Nanobody mutations against an actinomycete peptidase

The surface this nanobody covered on its target, a peptidase from Actinomycetes, was made of a helix face, a neighbouring strand and nearby loops, with hydrophobic side chains set among charged ones. All structures and binding outcomes here were computed, and none was measured. Residues are numbered sequentially along each chain, without an antibody numbering scheme.

Target sequence: MIDSRQRLFLGSAGLGALPGWMSALPDVPRRAVLVPTAANPLADAPFVLRAVEVLESAGSRVGVLDLECARATQVERALREAELVFVTGGYAMFLLEHVRRTGFDQIVSDAVRGGSLSYAGISAGAALAGPDLEHLRDADDPGTVASSRGLGLVPFVVLAHRDRGRAARHDRLAAEHGDPSRFVSLSDDQAVAVTGTAWELLSSP

Starting nanobody: DVQLQESGGGLVQAGGSLRLSCAASGSISSFYLVGWWRQAPGKEREFVARINSRGSIILADSVKGRFTISIDSAENTLALQMNRLKPEDTAVYYCFALRYGLYWGQGTQVTVSS

This is the structural model for those sequences.
């Protein structure tokens, strides 16, 4: 009797709640895989190394899985060996292109739903867990995708960086969609923790 | 596992220069990130500089214009050229690399006298 046993941490920017969330998992993850792919086209992405530091301070040995350069067999092995996957922010369509090309989407979705892998994501990485990333398409995003469909692990799309002048846009998207629960707008000091189908808002500075 | 070993530290007068080097047991160009951190007595570790797998360089604001980071692929070394040194640059300098884990060297002491 197994339904979704999934555990997700979906944040805007701050990682302050990440160690506490990791310690509350059924088993504290000892091996984490960091996916920095969304950040590869950025010239300045200090949050990648900061994520490694936070994960290691919380007890995980972190390995990099860069989907831009990975083959499908490397992705399969890395995710089978991992207890936590952390997906950084950056360009959402660039991330999604490589998520699709490598089969990351199918492997992660199955493992997270089954409870063998926990998922953490920030910004684009948080939105990836949702149903569709179309609203995260930036004009300078180098990614090319046929479909903007996300992993579908949660029924909502995280809209990050609300407090960076995006509040009006986030509210407009929710109003135009007709279902206000479709979007979860987060300020940079916020995250949601997901257990199965339930979620709660966390302060994550 | 990756082994990193720093060299080139020492005592130098303010305004002087030093060049640190980091030798690696694996190919330096294969890492996602390589760079330098430093730790002054009684303080937390502080980022100095890094090169990513695309060759993009980031320097901390406190060292921009004075420090240069580079990779010599033929010698398989990471270098940090430190010019116009100040007493506040005094620290143990650590080489780091990220790929299948975060690896640190043992550190090399840099002391800048006024």
């Amino acid at each position: 009797m197994i339904d979704s046993r999934q555990r997700l941490f979906l944040g805007s920017a701050g990682l302050g709640a990440l160690p506490g969330w990791m310690s509350a998992l059924p088993d504290v993850p000892r091996r984490a895989v960091l996916v920095p792919t969304a950040a590869n086209p950025l010239a300045d992405a200090p949050f990648v190394l900061r994520a490694v530091e936070v994960l290691e301070s919380a007890g995980s040995r972190v390995g990099v899985l860069d989907l831009e350069c990975a083959r499908a067999t490397q992705v399969e092995r890395a995710l089978r060996e991992a207890e936590l996957v952390f997906v950084t922010g950056g360009y959402a369509m660039f991330l999604l292109e490589h998520v699709r090309r490598t089969g990351f989407d199918q492997i992660v979705s199955d493992a997270v739903r089954g409870g063998s892998l926990s998922y953490a994501g920030i910004s684009a990485g948080a939105a990836l867990a949702g149903p569709d990333l179309e609203h995260l398409r930036d004009a300078d995003d180098p990614g090319t995708v046929a479909s903007s469909r996300g992993l579908g692990l949660v029924p909502f799309v995280v809209l990050a960086h609300r407090d960076r002048g995006r509040a009006a846009r986030h509210d407009r998207l929710a109003a135009e969609h007709g279902d206000p629960s479709r979007f979860v707008s987060l300020s940079d000091d916020q995250a949601v923790a997901v257990t199965g189908t339930a979620w709660e808002l966390l302060s994550s500075p | 596992d990756v082994q990193l070993q720093e060299s080139g530290g020492g005592l130098v007068q303010a305004g002087g220069s030093l060049r640190l080097s980091c030798a690696a047991s694996g190919s330096i160009s294969s890492f996602y990130l390589v760079g330098w951190w430093r730790q002054a007595p009684g303080k937390e570790r502080e980022f100095v500089a890094r090169i990513n797998s695309r060759g993009s360089i980031i320097l901390a604001d406190s060292v921009k214009g004075r420090f240069t980071i580079s990779i010599d692929s033929a010698e398989n070394t990471l270098a940090l050229q430190m010019n116009r040194l100040k007493p506040e640059d005094t620290a143990v300098y650590y080489c780091f690399a990220l790929r299948y884990g975060l690896y640190w060297g043992q550190g090399t002491q840099v002391t800048v006298s006024s």

In the starting model, the binder's CDR3 ran along the target strand from Arg61 to Val64 and reached the helix carrying Leu49, Val52 and Glu56. CDR1 and CDR2 met near the target's Asn40. Each mutant was made from the running best, initially this design, and compared with it.

Y32F, in CDR1, diminished predicted binding. The binder's Tyr32 had rested against the target's Pro36 and Val64 and hydrogen bonded to Asn40. Phenylalanine keeps the ring but lacks the hydroxyl, and the mutant could not be placed reliably on the target, suggesting that the polar tip mattered.

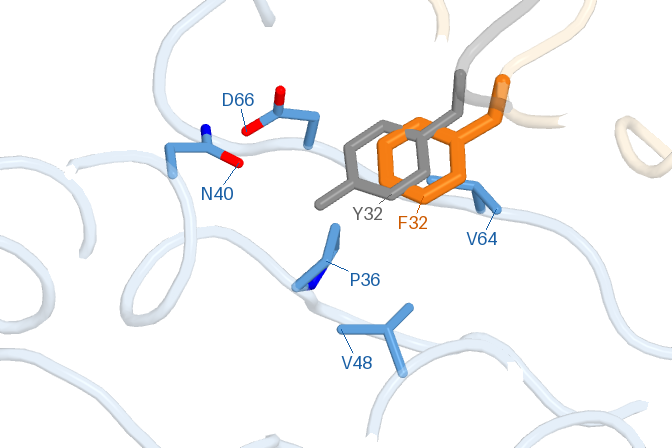
Y32F near the target's Pro36, Asn40 and Val64, with the old side chain gray, the new one orange and target residues blue. Only one of the repeated predictions is pictured each time, with dashes for its possible hydrogen bonds; the description keeps to bonds found in a majority of the models.

The Y32M form was predicted to perform worse than the running best. It also lacked a dependable binding pose. Methionine is hydrophobic and flexible, and probably replaced neither the flat ring against the target's Pro36 nor the hydrogen bond to Asn40.

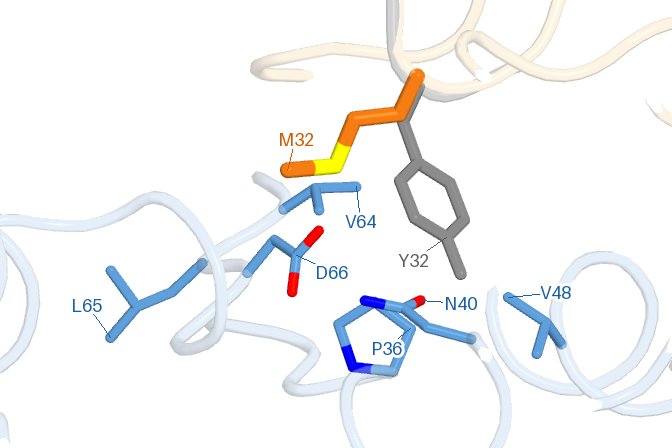
Y32M laid onto the earlier design's pose, near the target's Pro36, Asn40 and Val64.

With N52H in CDR2 and Y100W in CDR3 together, the binder was predicted to bind far more tightly. Its Asn52 had made no consistent contact, whereas His52 lay against the target's Asn40 and hydrogen bonded to it. The binder's Tyr100 had only grazed the target's Arg61, Val62 and Gly63, while Trp100 made a backbone hydrogen bond to Arg61.

Elsewhere, the binder's Tyr32 gained contact with the target's Asp66, its Trp37 lost contact with Glu53, and its Ser56 lost a hydrogen bond to the Ala43 backbone. The new bonds may have outweighed those losses, but the credit cannot be divided between the mutations. Both were carried forward in the new running best.

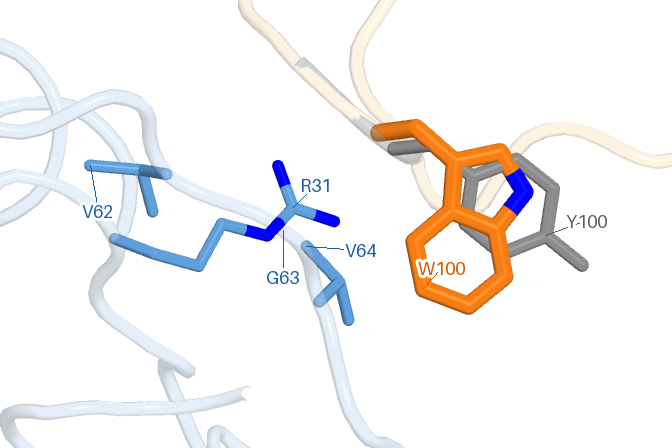
Y100W beside the target's Arg31, Val62, Gly63 and Val64.

L98I, in CDR3, sharply diminished predicted binding. Like the leucine, Ile98 touched the target's Val52 and Val64. The binder's Trp37 even regained Glu53 on the target, and its Trp100 reached Ala78, so the contacts do not explain the drop. Isoleucine branches closer to the backbone and may have fitted this hydrophobic spot less comfortably.

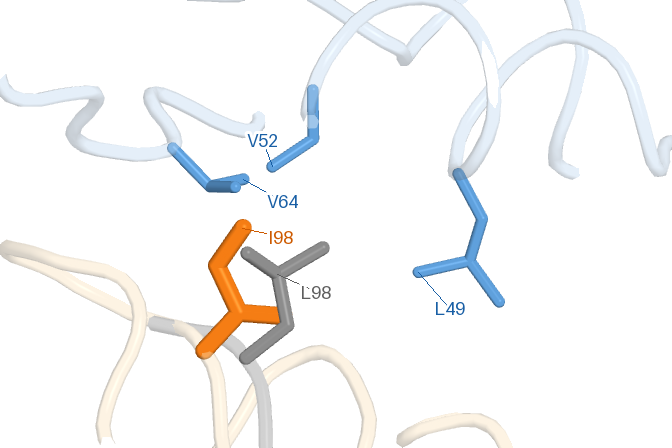
L98I among the target's Leu49, Val52 and Val64.

The R54K form, altered in CDR2, performed far worse than the running best in the predictions. The binder's Arg54 had lain against the target's Asn40, hydrogen bonded to its backbone and formed a salt bridge with Glu68. Lys54 kept the bridge and leaned on Glu68 but lost Asn40, and a separate salt bridge from the binder's Asp1 to the target's Arg61 disappeared. Charge alone seemed insufficient, perhaps because arginine's broad guanidinium group can engage both partners at once.

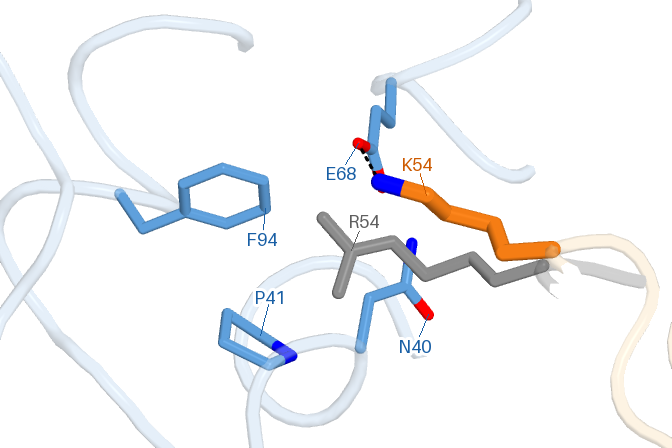
R54K near the target's Asn40, Pro41 and Glu68.

With L98K and G101I together in CDR3, the binder was expected to bind far more loosely. No reliable pose emerged. Lysine put a charge where the binder's Leu98 had met the target's Val52 and Val64, while isoleucine added bulk where Gly101 had made a backbone-to-backbone hydrogen bond with Val62. Either could have been responsible.

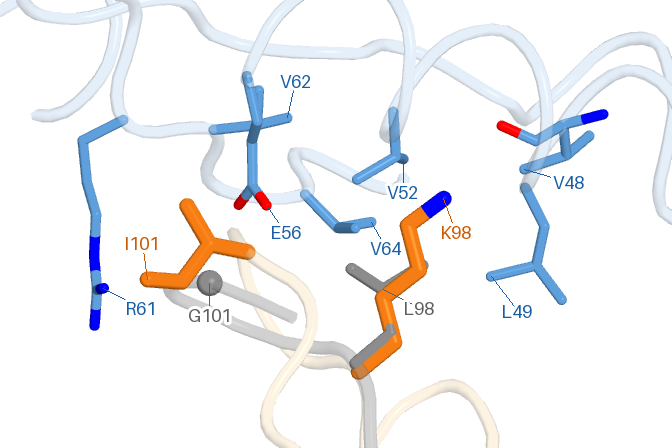
L98K and G101I laid onto the earlier design's pose, near the target's Val52, Val62 and Val64.

G101L on its own greatly diminished predicted binding. The model no longer settled on a convincing complex. The binder's Gly101 had paired directly with the target's Val62 backbone, and a bulky side chain may have crowded that approach or disfavored a loop shape that glycine adopts easily.

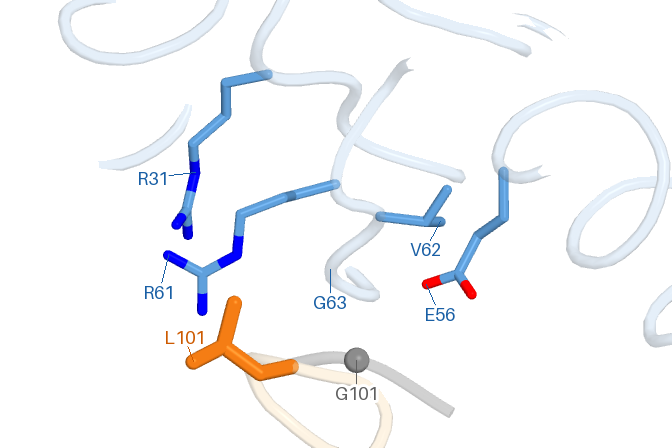
G101L near the target's Glu56, Arg61 and Val62.

The L98R form was predicted to perform far worse than the running best. Its position on the target was uncertain. A long, charged arginine was presumably a poor substitute for leucine against the target's Val52 and Val64, whose side chains offer a charge no partner.

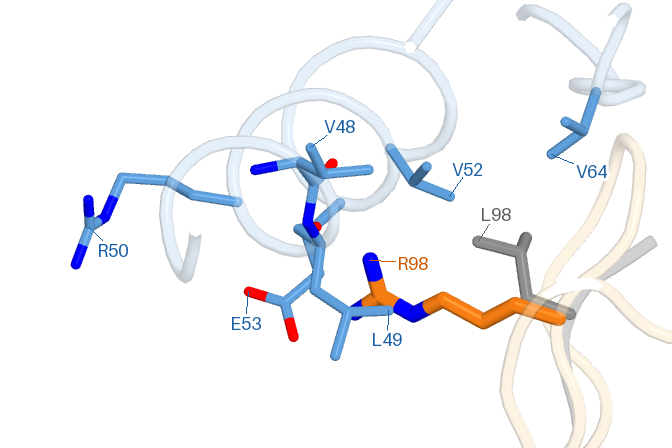
L98R laid onto the earlier design's pose, near the target's Leu49, Val52 and Val64.

With L102S in CDR3, the binder was modelled as binding more loosely. Its Leu102 had touched the target's Val52 and made a backbone hydrogen bond to Glu56. Ser102 still hydrogen bonded to Glu56 but no longer covered Val52. The binder's Tyr32 lost its Asn40 bond and Asp66 contact while picking up the target's Val48, its Trp100 gained Val64, and its Asp1 lost the bridge to Arg61. Removing hydrophobic bulk from the helix face may have let the whole interface shift.

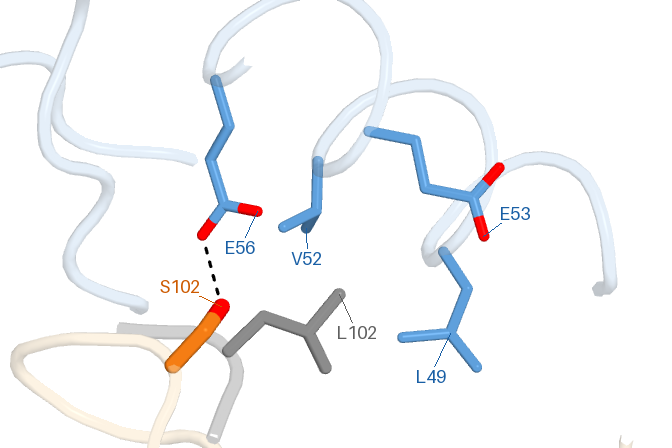
L102S beside the target's Leu49, Val52 and Glu56.

R54H strongly diminished predicted binding. It left no trustworthy pose to inspect. Histidine is shorter than arginine and mostly uncharged at neutral pH, so it probably could not both bridge to the target's Glu68 and reach the Asn40 backbone.

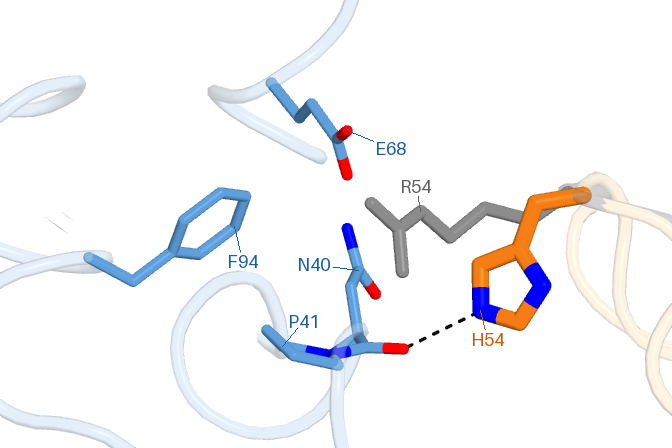
R54H near the target's Asn40, Pro41 and Glu68.

The L98D form came out far worse than the running best in the computation. It could not be docked with any certainty. Aspartate is short and costly to strip of water, which likely made it unsuitable against the target's Val52 and Val64. Negative charge thus fared poorly here, as positive charge had.

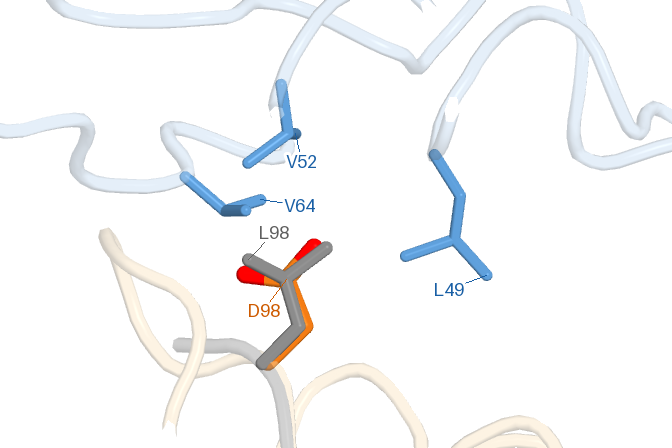
L98D laid onto the earlier design's pose, near the target's Leu49, Val52 and Val64.

With Y32H, the binder was predicted to bind far more loosely. The binder's Tyr32 had been touching the target's Pro36, Val64 and Asp66 while bonding to Asn40, and the histidine mutant had no well-defined pose. Histidine offers a ring and hydrogen bonding but has less reach. Taken with phenylalanine and methionine, this suggested that the site favored tyrosine's particular combination of a large ring and a distant hydroxyl.

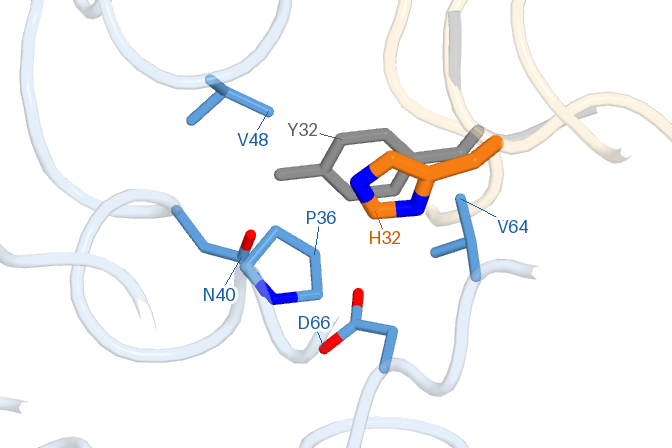
Y32H near the target's Pro36, Asn40, Val64 and Asp66.

F96Y, at the base of CDR3, enhanced predicted binding. Both the old and new rings sat against the target's Leu49, so the contacts leave the gain unexplained. The hydroxyl may have suited a partly exposed position while the ring preserved the hydrophobic contact. This mutant became the running best.

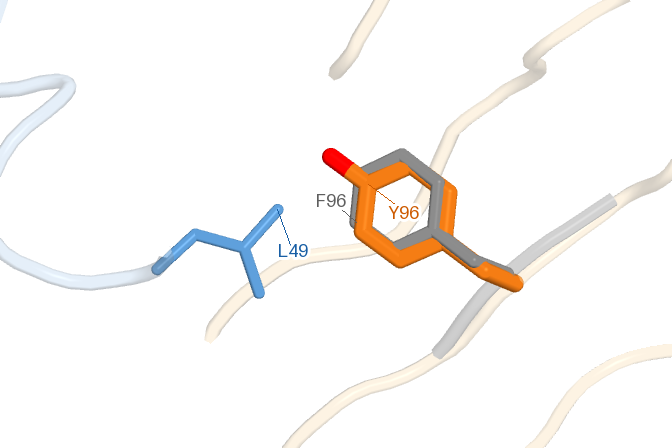
F96Y beside the target's Leu49.

The R99G form, altered in CDR3, was predicted to perform better than the running best. The binder's Arg99 had engaged the target through a backbone-to-backbone hydrogen bond with Val64, which Gly99 retained. Next door, the binder's Trp100 gained contacts with the target's Val33, Gly63 and Ala78. Removing the long side chain may have given the loop room or freedom to seat the tryptophan. The mutation was kept.

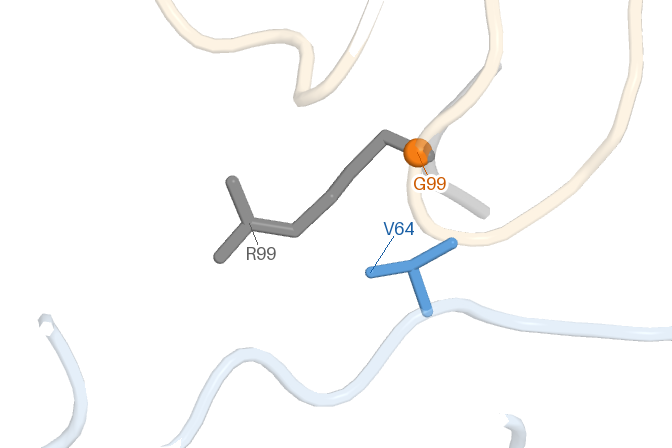
R99G beside the target's Val64.

With Y32M and L98E together, the binder was expected to bind far more loosely. No credible pose was found. The pair removed the tyrosine that bonded to the target's Asn40 and put a charge against Val52 and Val64. Both changes resembled earlier setbacks, though their separate shares here are unknown.

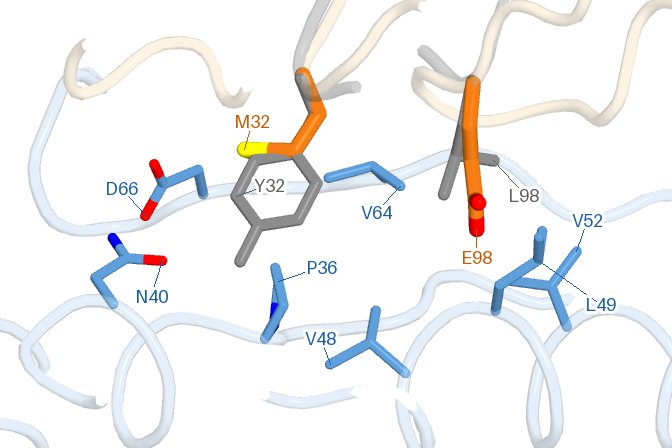
Y32M and L98E laid onto the earlier design's pose, near the target's Asn40, Val52 and Val64.

The best design overall carried N52H, F96Y, R99G and Y100W. Its predicted binding was far better than the starting nanobody's, and its interface was modelled with confidence.

Final nanobody: DVQLQESGGGLVQAGGSLRLSCAASGSISSFYLVGWWRQAPGKEREFVARIHSRGSIILADSVKGRFTISIDSAENTLALQMNRLKPEDTAVYYCYALGWGLYWGQGTQVTVSS

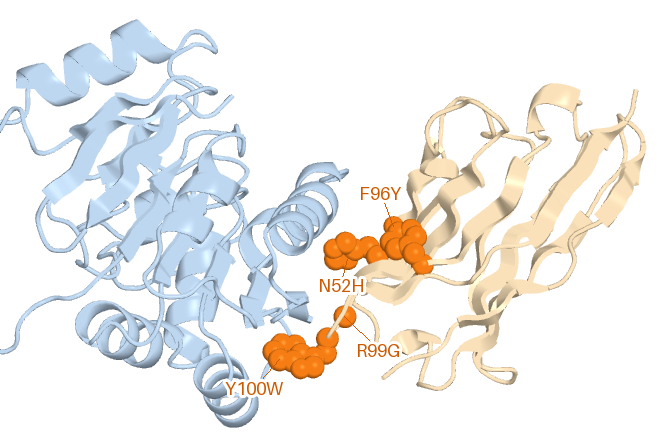
The final complex, with the target pale blue, the binder pale orange and side chains that differ from the start as orange spheres.

Along the target strand, the predictions favored a CDR3 that paired backbone to backbone, with glycine at binder positions 99 and 101 meeting the target's Val64 and Val62. Between them, Trp100 spread over the target's Arg31, Val33, Gly63, Val64 and Ala78. The hydrophobic patch around the target's Leu49, Val52 and Val64 favored leucine at binder positions 98 and 102 and tyrosine at 96.

Around the target's Asn40, the predictions favored the binder's Tyr32 for its ring and hydroxyl, and Arg54 for its reach to both Asn40 and Glu68. The binder's His52 also touched Asn40, though it and Trp100 were only introduced together. The changes to avoid, by these predictions, were charge or early branching at binder position 98, bulk at 101, a small polar residue at 102, and substitutes that kept only part of the chemistry of Tyr32 or Arg54.